# Fitting a minibinder to a bacterial 4VR domain

The target is a bacterial protein containing a 4-vinyl reductase (4VR) domain. The site is a largely helical surface, with nonpolar side chains bordered by charged ones.

Target sequence: MVDVDILLIAFVDTIEGVKNLIGERGAGAVLRDAGRHSGPKLLESLIGKLPEEVDKDTALRRTVAILKELGFADEINYEDNRIVIKNDVFTEAVREDVNVQTPVVYFLAGLVEGFVQFMSNDKVVLKPVKAQKGYVELEVNP

Starting binder, 76 residues: MKITLKSLVEAVENGIHPSDLVELLNIEEQAEMLKNLSEQAKEEAEETDSVKLKQLYIIMDITFYKLHEFADAMAN

This is the structural model for those sequences.
């Protein structure tokens, strides 16, 4: 029987380990790109293709709802031009301290970007502005 | 070194944190580990109809691909 938690830990450790080989900035860029590409594939696997494009703000709100439904975090809110993510499975699996430079935080930012771009056919930039284990704030289009 | 889901489970059962095994790997070995784990997660997801394992398989497979692209660019 496969233990989902062990797989998640191995994934997060691999993501975080990349910084030791190519530097924190390089690791962040790679993982942000990985997140951007993961979003559309997750949506396709779960609900198929969306029937209609929506504007960026609607896409952000739907992304919040979908991420919550997927179970990646206990709470995800979009308010005041920020997405606040609480008790996410990714930063909680990090063995070390988490901050705004932590590569897995950029994976989350990329994931949100990928969902929004897929739904709206428009680019959005999510900037990590606060991060600790189980708590990430992303500013929209700073 | 080849890390599998079985070897990770065995390490945990023997009191070894999975992070300690991953830290022994270079970037190519880490990418191969992700690919191997994603294939095993895909097989288990199909056997158990697990949505969560399917989600992890997708994320790991894509992350492996992006790591491989970066490693290729650095080699050239």
């Amino acid at each position: 029987m496969v233990d989902v938690d062990i797989l998640l830990i191995a994934f997060v450790d691999t993501i975080e380990g990349v910084k030791n080989l190519i530097g924190e900035r390089g690791a962040g860029a790679v993982l942000r790109d990985a997140g951007r590409h993961s979003g559309p594939k997750l949506l396709e696997s779960l609900i198929g293709k969306l029937p209609e494009e929506v504007d960026k703000d609607t896409a952000l709100r739907r992304t919040v709802a979908i991420l919550k439904e997927l179970g990646f975090a206990d709470e995800i809110n979009y308010e005041d031009n920020r997405i606040v993510i609480k008790n996410d499975v990714f930063t909680e699996a990090v063995r070390e301290d988490v901050n705004v430079q932590t590569p897995v935080v950029y994976f989350l930012a990329g994931l949100v970007e990928g969902f929004v771009q897929f739904m709206s056919n428009d680019k959005v930039v999510l900037k990590p502005v606060k991060a600790q284990k189980g708590y990430v704030e992303l500013e929209v289009n700073p | 070194m080849k890390i599998t889901l079985k070897s990770l489970v065995e390490a945990v059962e023997n009191g070894i944190h999975p992070s300690d095994l991953v830290e022994l790997l270079n970037i190519e070995e880490q990418a191969e580990m992700l690919k191997n784990l994603s294939e095993q997660a895909k097989e288990e997801a199909e056997e158990t109809d697990s949505v969560k394992l399917k989600q992890l398989y997708i994320i790991m497979d894509i992350t492996f691909y992006k790591l491989h692209e970066f490693a290729d660019a650095m080699a050239n």

Every structure and binding effect here is computed; none is measured. Each candidate carries mutations in the binder and is compared with the reference, the best design so far.

## Leu5Val and Lys52Gln

Leu5, in binder helix 1, packs on target Val2 and Leu7; Lys52, in helix 4, rests on target Val4. The predicted binding call is no change. Val5 keeps only Val2 and Gln52 still meets Val4, so neither the longer leucine nor the charge seems essential.

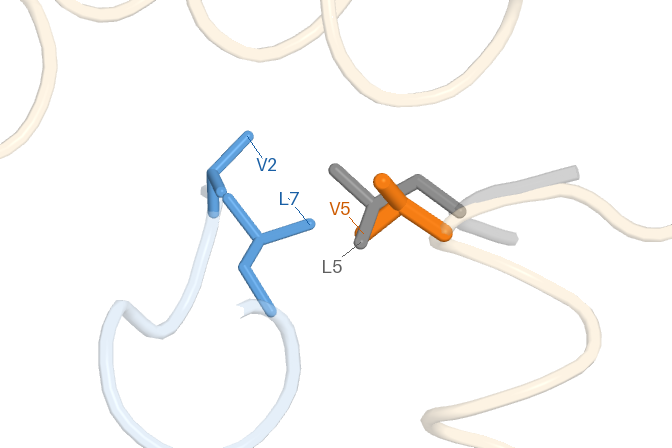
Leu5Val beside target Val2 and Leu7, with the old side chain gray, the new one orange and target residues blue. Here and below, any dashes link polar atoms that lie close in one sampled model; the discussion ignores those that don't recur across predictions.

## Leu5Val

Here Leu5, against target Val2 and Leu7, is shortened alone. All told, the variant is predicted to bind about as before. The Leu7 contact goes again, as does a hydrogen bond from binder Glu44 to the target's Val2 backbone; both appear dispensable.

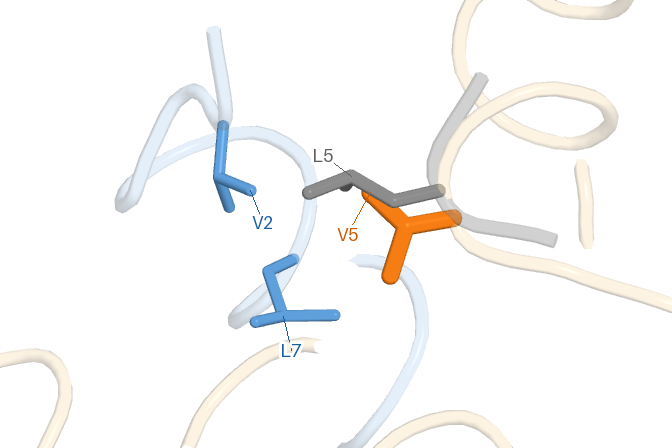
Leu5Val with target Val2 and Leu7.

## Ile62Gln

Ile62, in helix 4, lies against target Ala34, His37, Ser38 and Lys41. The mutation is classed as neutral for predicted affinity. Glutamine keeps all but Ala34, and this mostly polar patch probably suits an amide well enough.

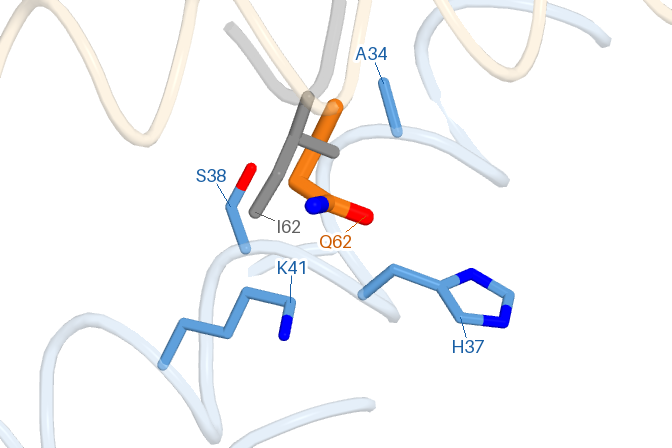
Ile62Gln with target Ala34, His37, Ser38 and Lys41.

## Asp20Glu and Lys54Glu

Asp20, in helix 2, forms a salt bridge with target Arg95, while Lys54, in helix 4, grazes target Ser45. Relative to the reference, the pair leaves modelled complex formation essentially unaffected. Glu20 loses the bridge and Glu54 still grazes Ser45. A new hydrogen bond from binder Ser19 to Arg95 may compensate.

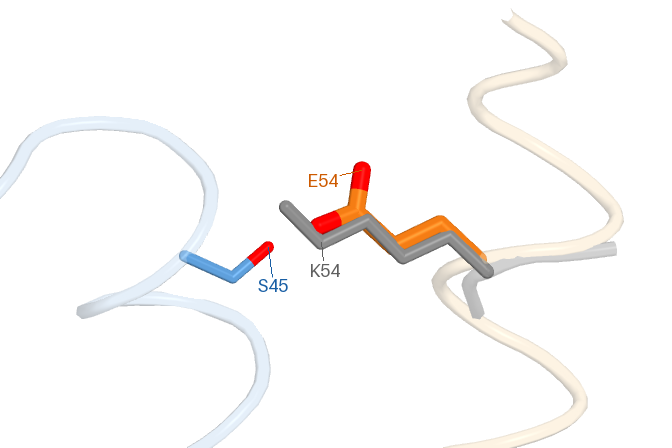
Lys54Glu with target Ser45.

## Asp20Glu and Thr63Arg

Asp20 pairs with target Arg95, and Thr63, in helix 4, packs on target Phe11. The computed call is a large loss, with no reliable placement of the binder. Since Glu20 was tolerated in the previous candidate, suspicion falls on arginine, probably too long and charged for this nonpolar spot.

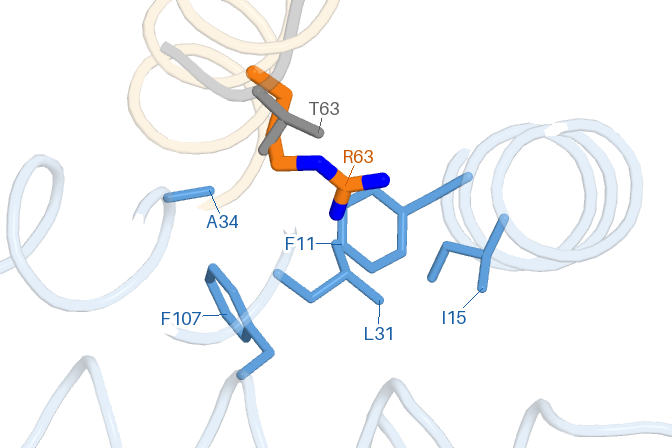
Thr63Arg with target Phe11, Ile15, Leu31, Ala34 and Phe107.

## Met33Ser, Gln55Met and Lys66Asn

Met33, in helix 3, touches target Thr14. In helix 4, Gln55 meets target Leu42, Leu70 and Phe72, while Lys66 lies along target Ala34 and His37 and forms a salt bridge with Asp33. Overall, this variant is predicted to bind more weakly. Its docking is uncertain; losing the lysine's charge or Met33's bulk could be responsible, but the mutations cannot be separated.

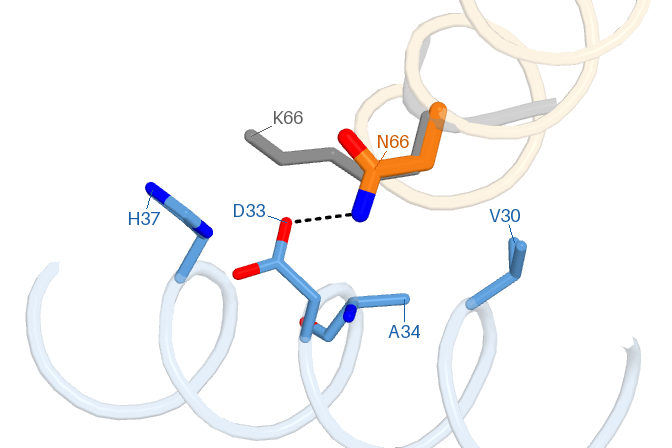
Lys66Asn with target Val30, Asp33, Ala34 and His37.

## Val51Ile, Gln55Met and Leu56Val

All three sit in helix 4. Val51 has no stable target contact, Gln55 meets target Leu42, Leu70 and Phe72, and Leu56 brushes target Val4, Leu7 and Leu8. The set is predicted to enhance affinity and becomes the reference.

Ile51 just reaches target Leu46 and Leu70, Met55 keeps the glutamine's partners, and Val56 settles onto Leu7 and Leu8. Replacing an amide among nonpolar residues plausibly lowers the cost of shedding water, though the credit belongs to the trio.

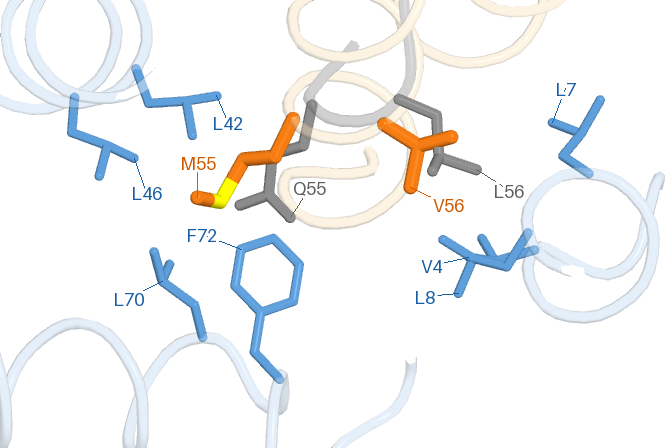
Gln55Met and Leu56Val with target Leu7, Leu8, Leu42, Leu70 and Phe72.

## Ile62Lys and Thr63Val

Ile62 now contacts target His37, Ser38 and Lys41; Thr63 contacts target Phe11 and Ala34. Against the reference, modelled complex formation is about unchanged. Lys62 keeps Ser38 and Lys41, and Val63 keeps Phe11. Position 62 again looks permissive, and valine probably fits because it resembles threonine in shape.

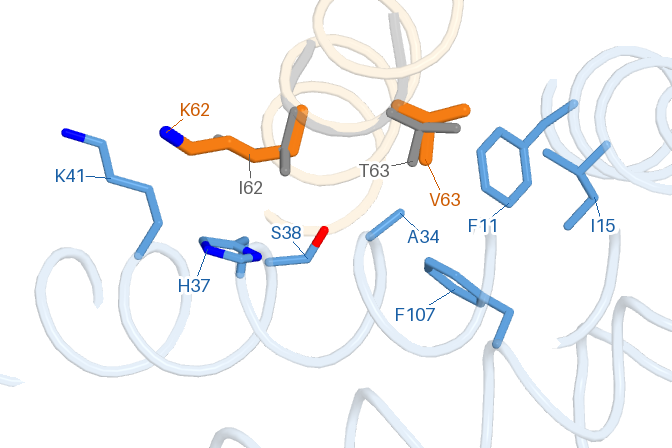
Ile62Lys and Thr63Val with target Phe11, Ala34, His37, Ser38 and Lys41.

## Ile58Val

Ile58, in helix 4, packs on target Lys41 and Leu42. The predicted call is no change in binding. Valine retains both partners, suggesting that the extra carbon adds little.

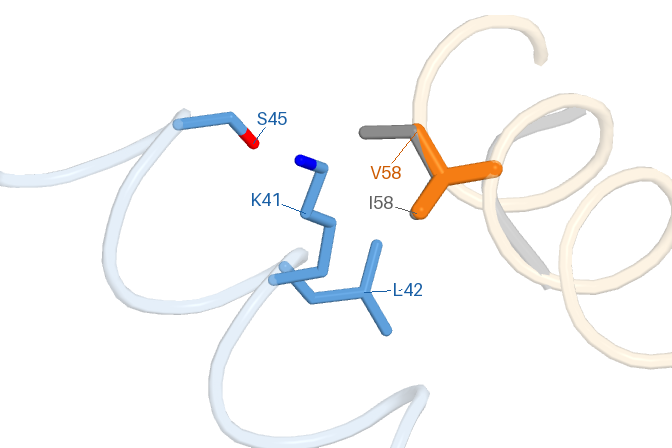
Ile58Val with target Lys41, Leu42 and Ser45.

## Val12Leu, Leu53Phe and Met55Tyr

Val12, in helix 1, touches target Ile6. In helix 4, Leu53 covers target Val2 and Val4, and Met55 meets target Leu42, Leu70 and Phe72. Taken together, the variant is predicted to bind far more weakly.

Leu12 only skims Ile6, Phe53 adds target Leu7, and Tyr55 loses Leu70. Binder Leu8 and Pro18 also lose packing. The rigid rings may be hard to accommodate, but no single culprit is established.

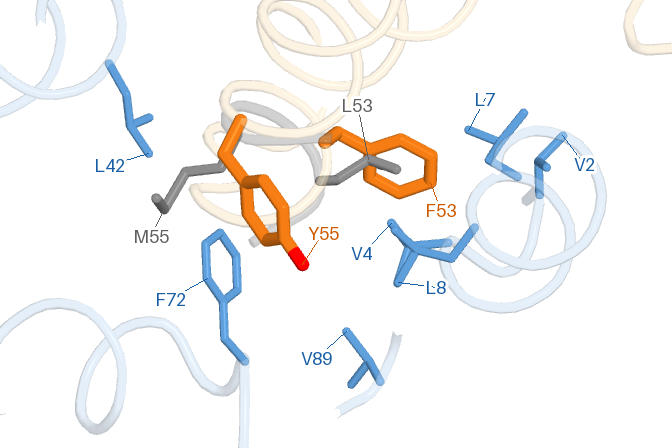
Leu53Phe and Met55Tyr with target Val2, Val4, Leu7, Leu42 and Phe72.

## Gln30Leu and Thr48Tyr

Gln30, in helix 3, only grazes target Thr14, and the loop residue Thr48 makes no lasting target contact. The pair is classed as enhancing predicted affinity and is carried forward.

Leu30 packs on target Thr14, Gly17 and Val18, while Tyr48 reaches target Met1. Glycine leaves room on a helix surface that leucine can cover, and the ring extends the interface. Either or both may account for the gain.

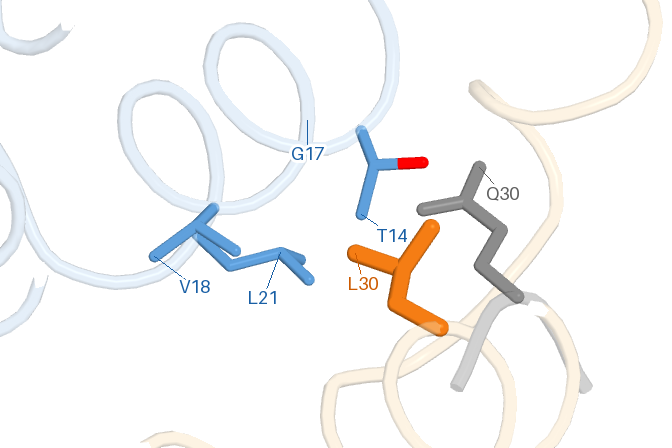
Gln30Leu with target Thr14, Gly17, Val18 and Leu21.

## Leu30Phe and Leu34Lys

Leu30 covers target Thr14, Gly17 and Val18, and Leu34, one helical turn along, also touches Thr14. Relative to the reference, the pair strongly disfavors modelled complex formation. No dependable pose emerges. The ring might crowd the target helix, or the lysine might bury an unpaired charge.

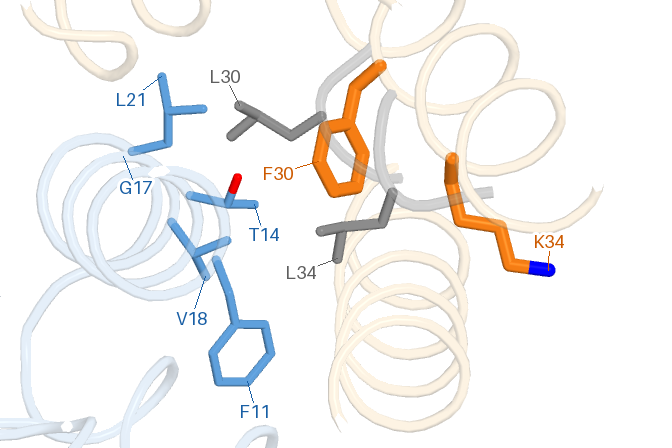
Leu30Phe and Leu34Lys, overlaid on the reference pose, with target Phe11, Thr14, Gly17 and Val18.

## Leu25Glu, Ala41Gln and Leu53Met

Leu25, in a loop, brushes target Leu21; Ala41, in helix 3, brushes target Leu7; and Leu53 packs on target Met1, Val2 and Val4. The computed binding call is a large loss. Glu25 and Gln41 hold no target contact, and Met53 keeps Val2 and Val4. So little direct contact is lost that it hardly explains the drop.

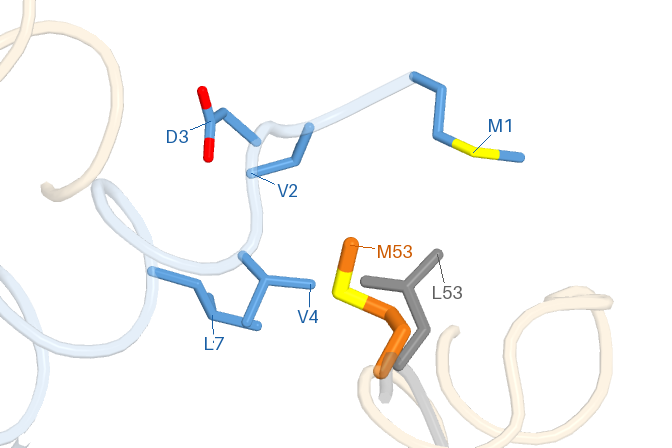
Leu53Met with target Met1, Val2, Val4 and Leu7.

## Leu53Met

Leu53, against target Met1, Val2 and Val4, now changes alone. All told, the variant is predicted to bind far more strongly, and it becomes the reference.

Met53 trades target Met1 for Leu7. Helix 1 also repacks, with binder Val12 gaining target Ile9 and Ala10. A flexible, unbranched chain may let the binder seat better; Phe53 also reached Leu7, so that contact alone is no guarantee. The previous loss therefore points to Leu25Glu, Ala41Gln or both, perhaps through disturbed packing within the binder.

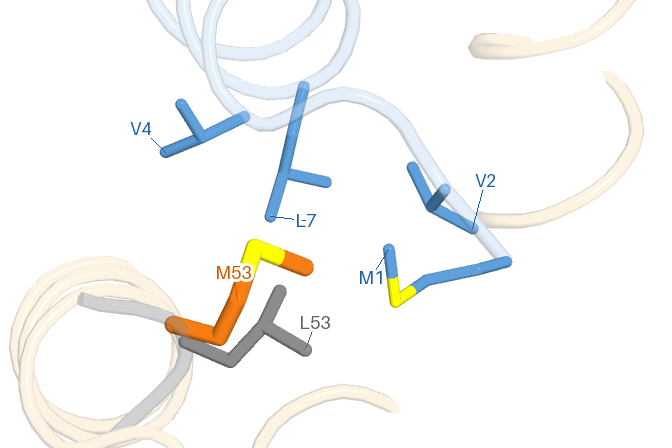
Leu53Met with target Met1, Val2, Val4 and Leu7.

## Met55Leu, Val56Leu and Phe64Leu

Along helix 4, Met55 contacts target Leu42, Leu46 and Leu70, Val56 contacts target Leu7 and Leu8, and Phe64 contacts target Phe11 and Thr14. The set is predicted to reduce affinity sharply. Leu55 and Leu56 keep their partners, but Leu64 loses both of its own. The missing ring is a plausible cause, although altered shapes at 55 and 56 could also matter.

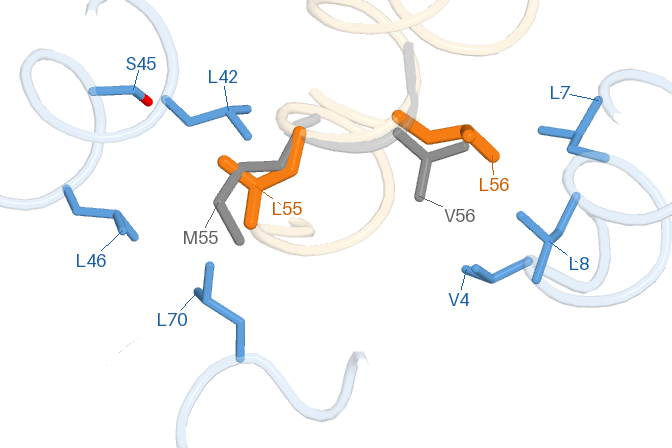
Met55Leu and Val56Leu with target Leu7, Leu8, Leu42, Leu46 and Leu70.

## Val12Asp, Val22Leu and Ile59Phe

Val12 packs on target Ile6, Ile9 and Ala10, and Val22, in helix 2, on target Gly17 and Val18. Ile59, in helix 4, sits among target Phe11, Leu42, Phe72 and Phe107. Compared with the reference, these mutations disfavor modelled complex formation.

Asp12 only skims Ile6 and Ile9, and Leu22 keeps its partners. Phe59 loses Phe72 but reaches target Ser38, Phe90 and Leu111. A carboxylate beside nonpolar residues may outweigh that wider reach, or the ring may itself fit poorly.

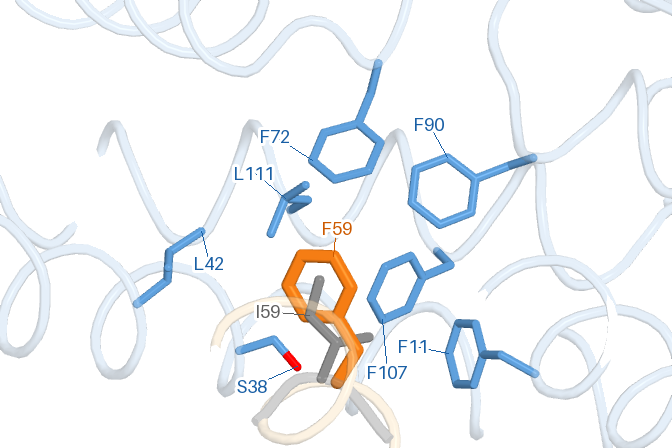
Ile59Phe with target Phe11, Leu42, Phe72, Phe90, Phe107 and Leu111.

## Tyr57Glu

Tyr57, in helix 4, packs on target Leu7. The predicted call is a large loss of binding. Glutamate makes no stable target contact, and binder Val12 loses target Ile9 and Ala10. The ring probably both covers Leu7 and supports the neighboring helix, jobs a charged side chain does poorly.

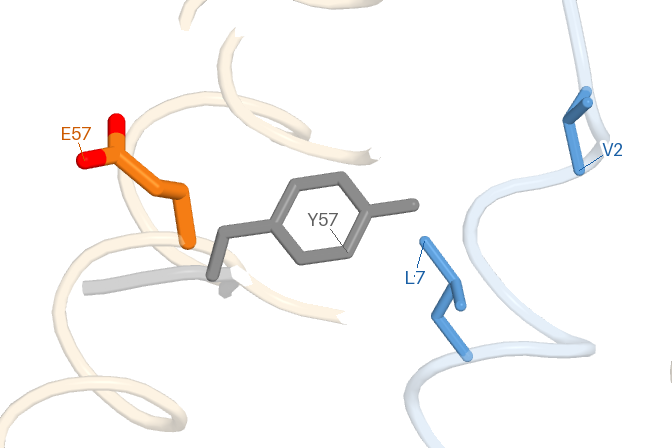
Tyr57Glu with target Val2 and Leu7.

## The resulting design and what this target wants

The best design carries Gln30Leu, Thr48Tyr, Val51Ile, Leu53Met, Gln55Met and Leu56Val. It is predicted to bind far better than the start, with a confidently modelled interface.

Final sequence: MKITLKSLVEAVENGIHPSDLVELLNIEELAEMLKNLSEQAKEEAEEYDSIKMKMVYIIMDITFYKLHEFADAMAN

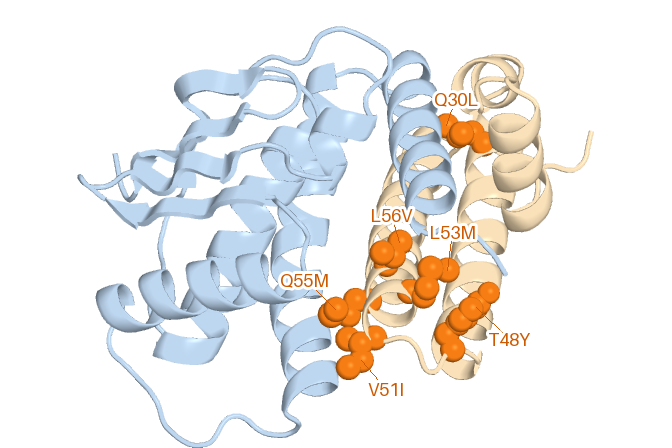
The whole complex, with the target pale blue, the binder pale orange and side chains that differ from the start as orange spheres.

The predictions favor a nonpolar face on binder helix 4. The clearest preferences are flexible methionine at 53, against target Val2, Val4 and Leu7, and tyrosine over glutamate at 57. With less individual evidence, they favor Met55 by target Leu42 and Leu70, Val56 by target Leu7 and Leu8, and Ile59, a small residue at 63 and Phe64 around target Phe11. Outside that helix, Leu30 near target Val18 and Tyr48 are favored as a pair.

At the polar edges, binder Ser19 hydrogen-bonds to target Asp13 and binder Lys66 pairs with target Asp33, though neither is tested alone. Binder positions 5, 20, 52, 54, 58 and 62 tolerate the mutations tried there, setting aside the candidate containing Arg63.

The predictions argue against charge at binder position 57 and, more tentatively, at 12, 25, 34 and 63. New aromatic rings at 30, 53, 55 and 59 appear only in weaker combinations, so extra bulk there calls for caution even when it adds contacts.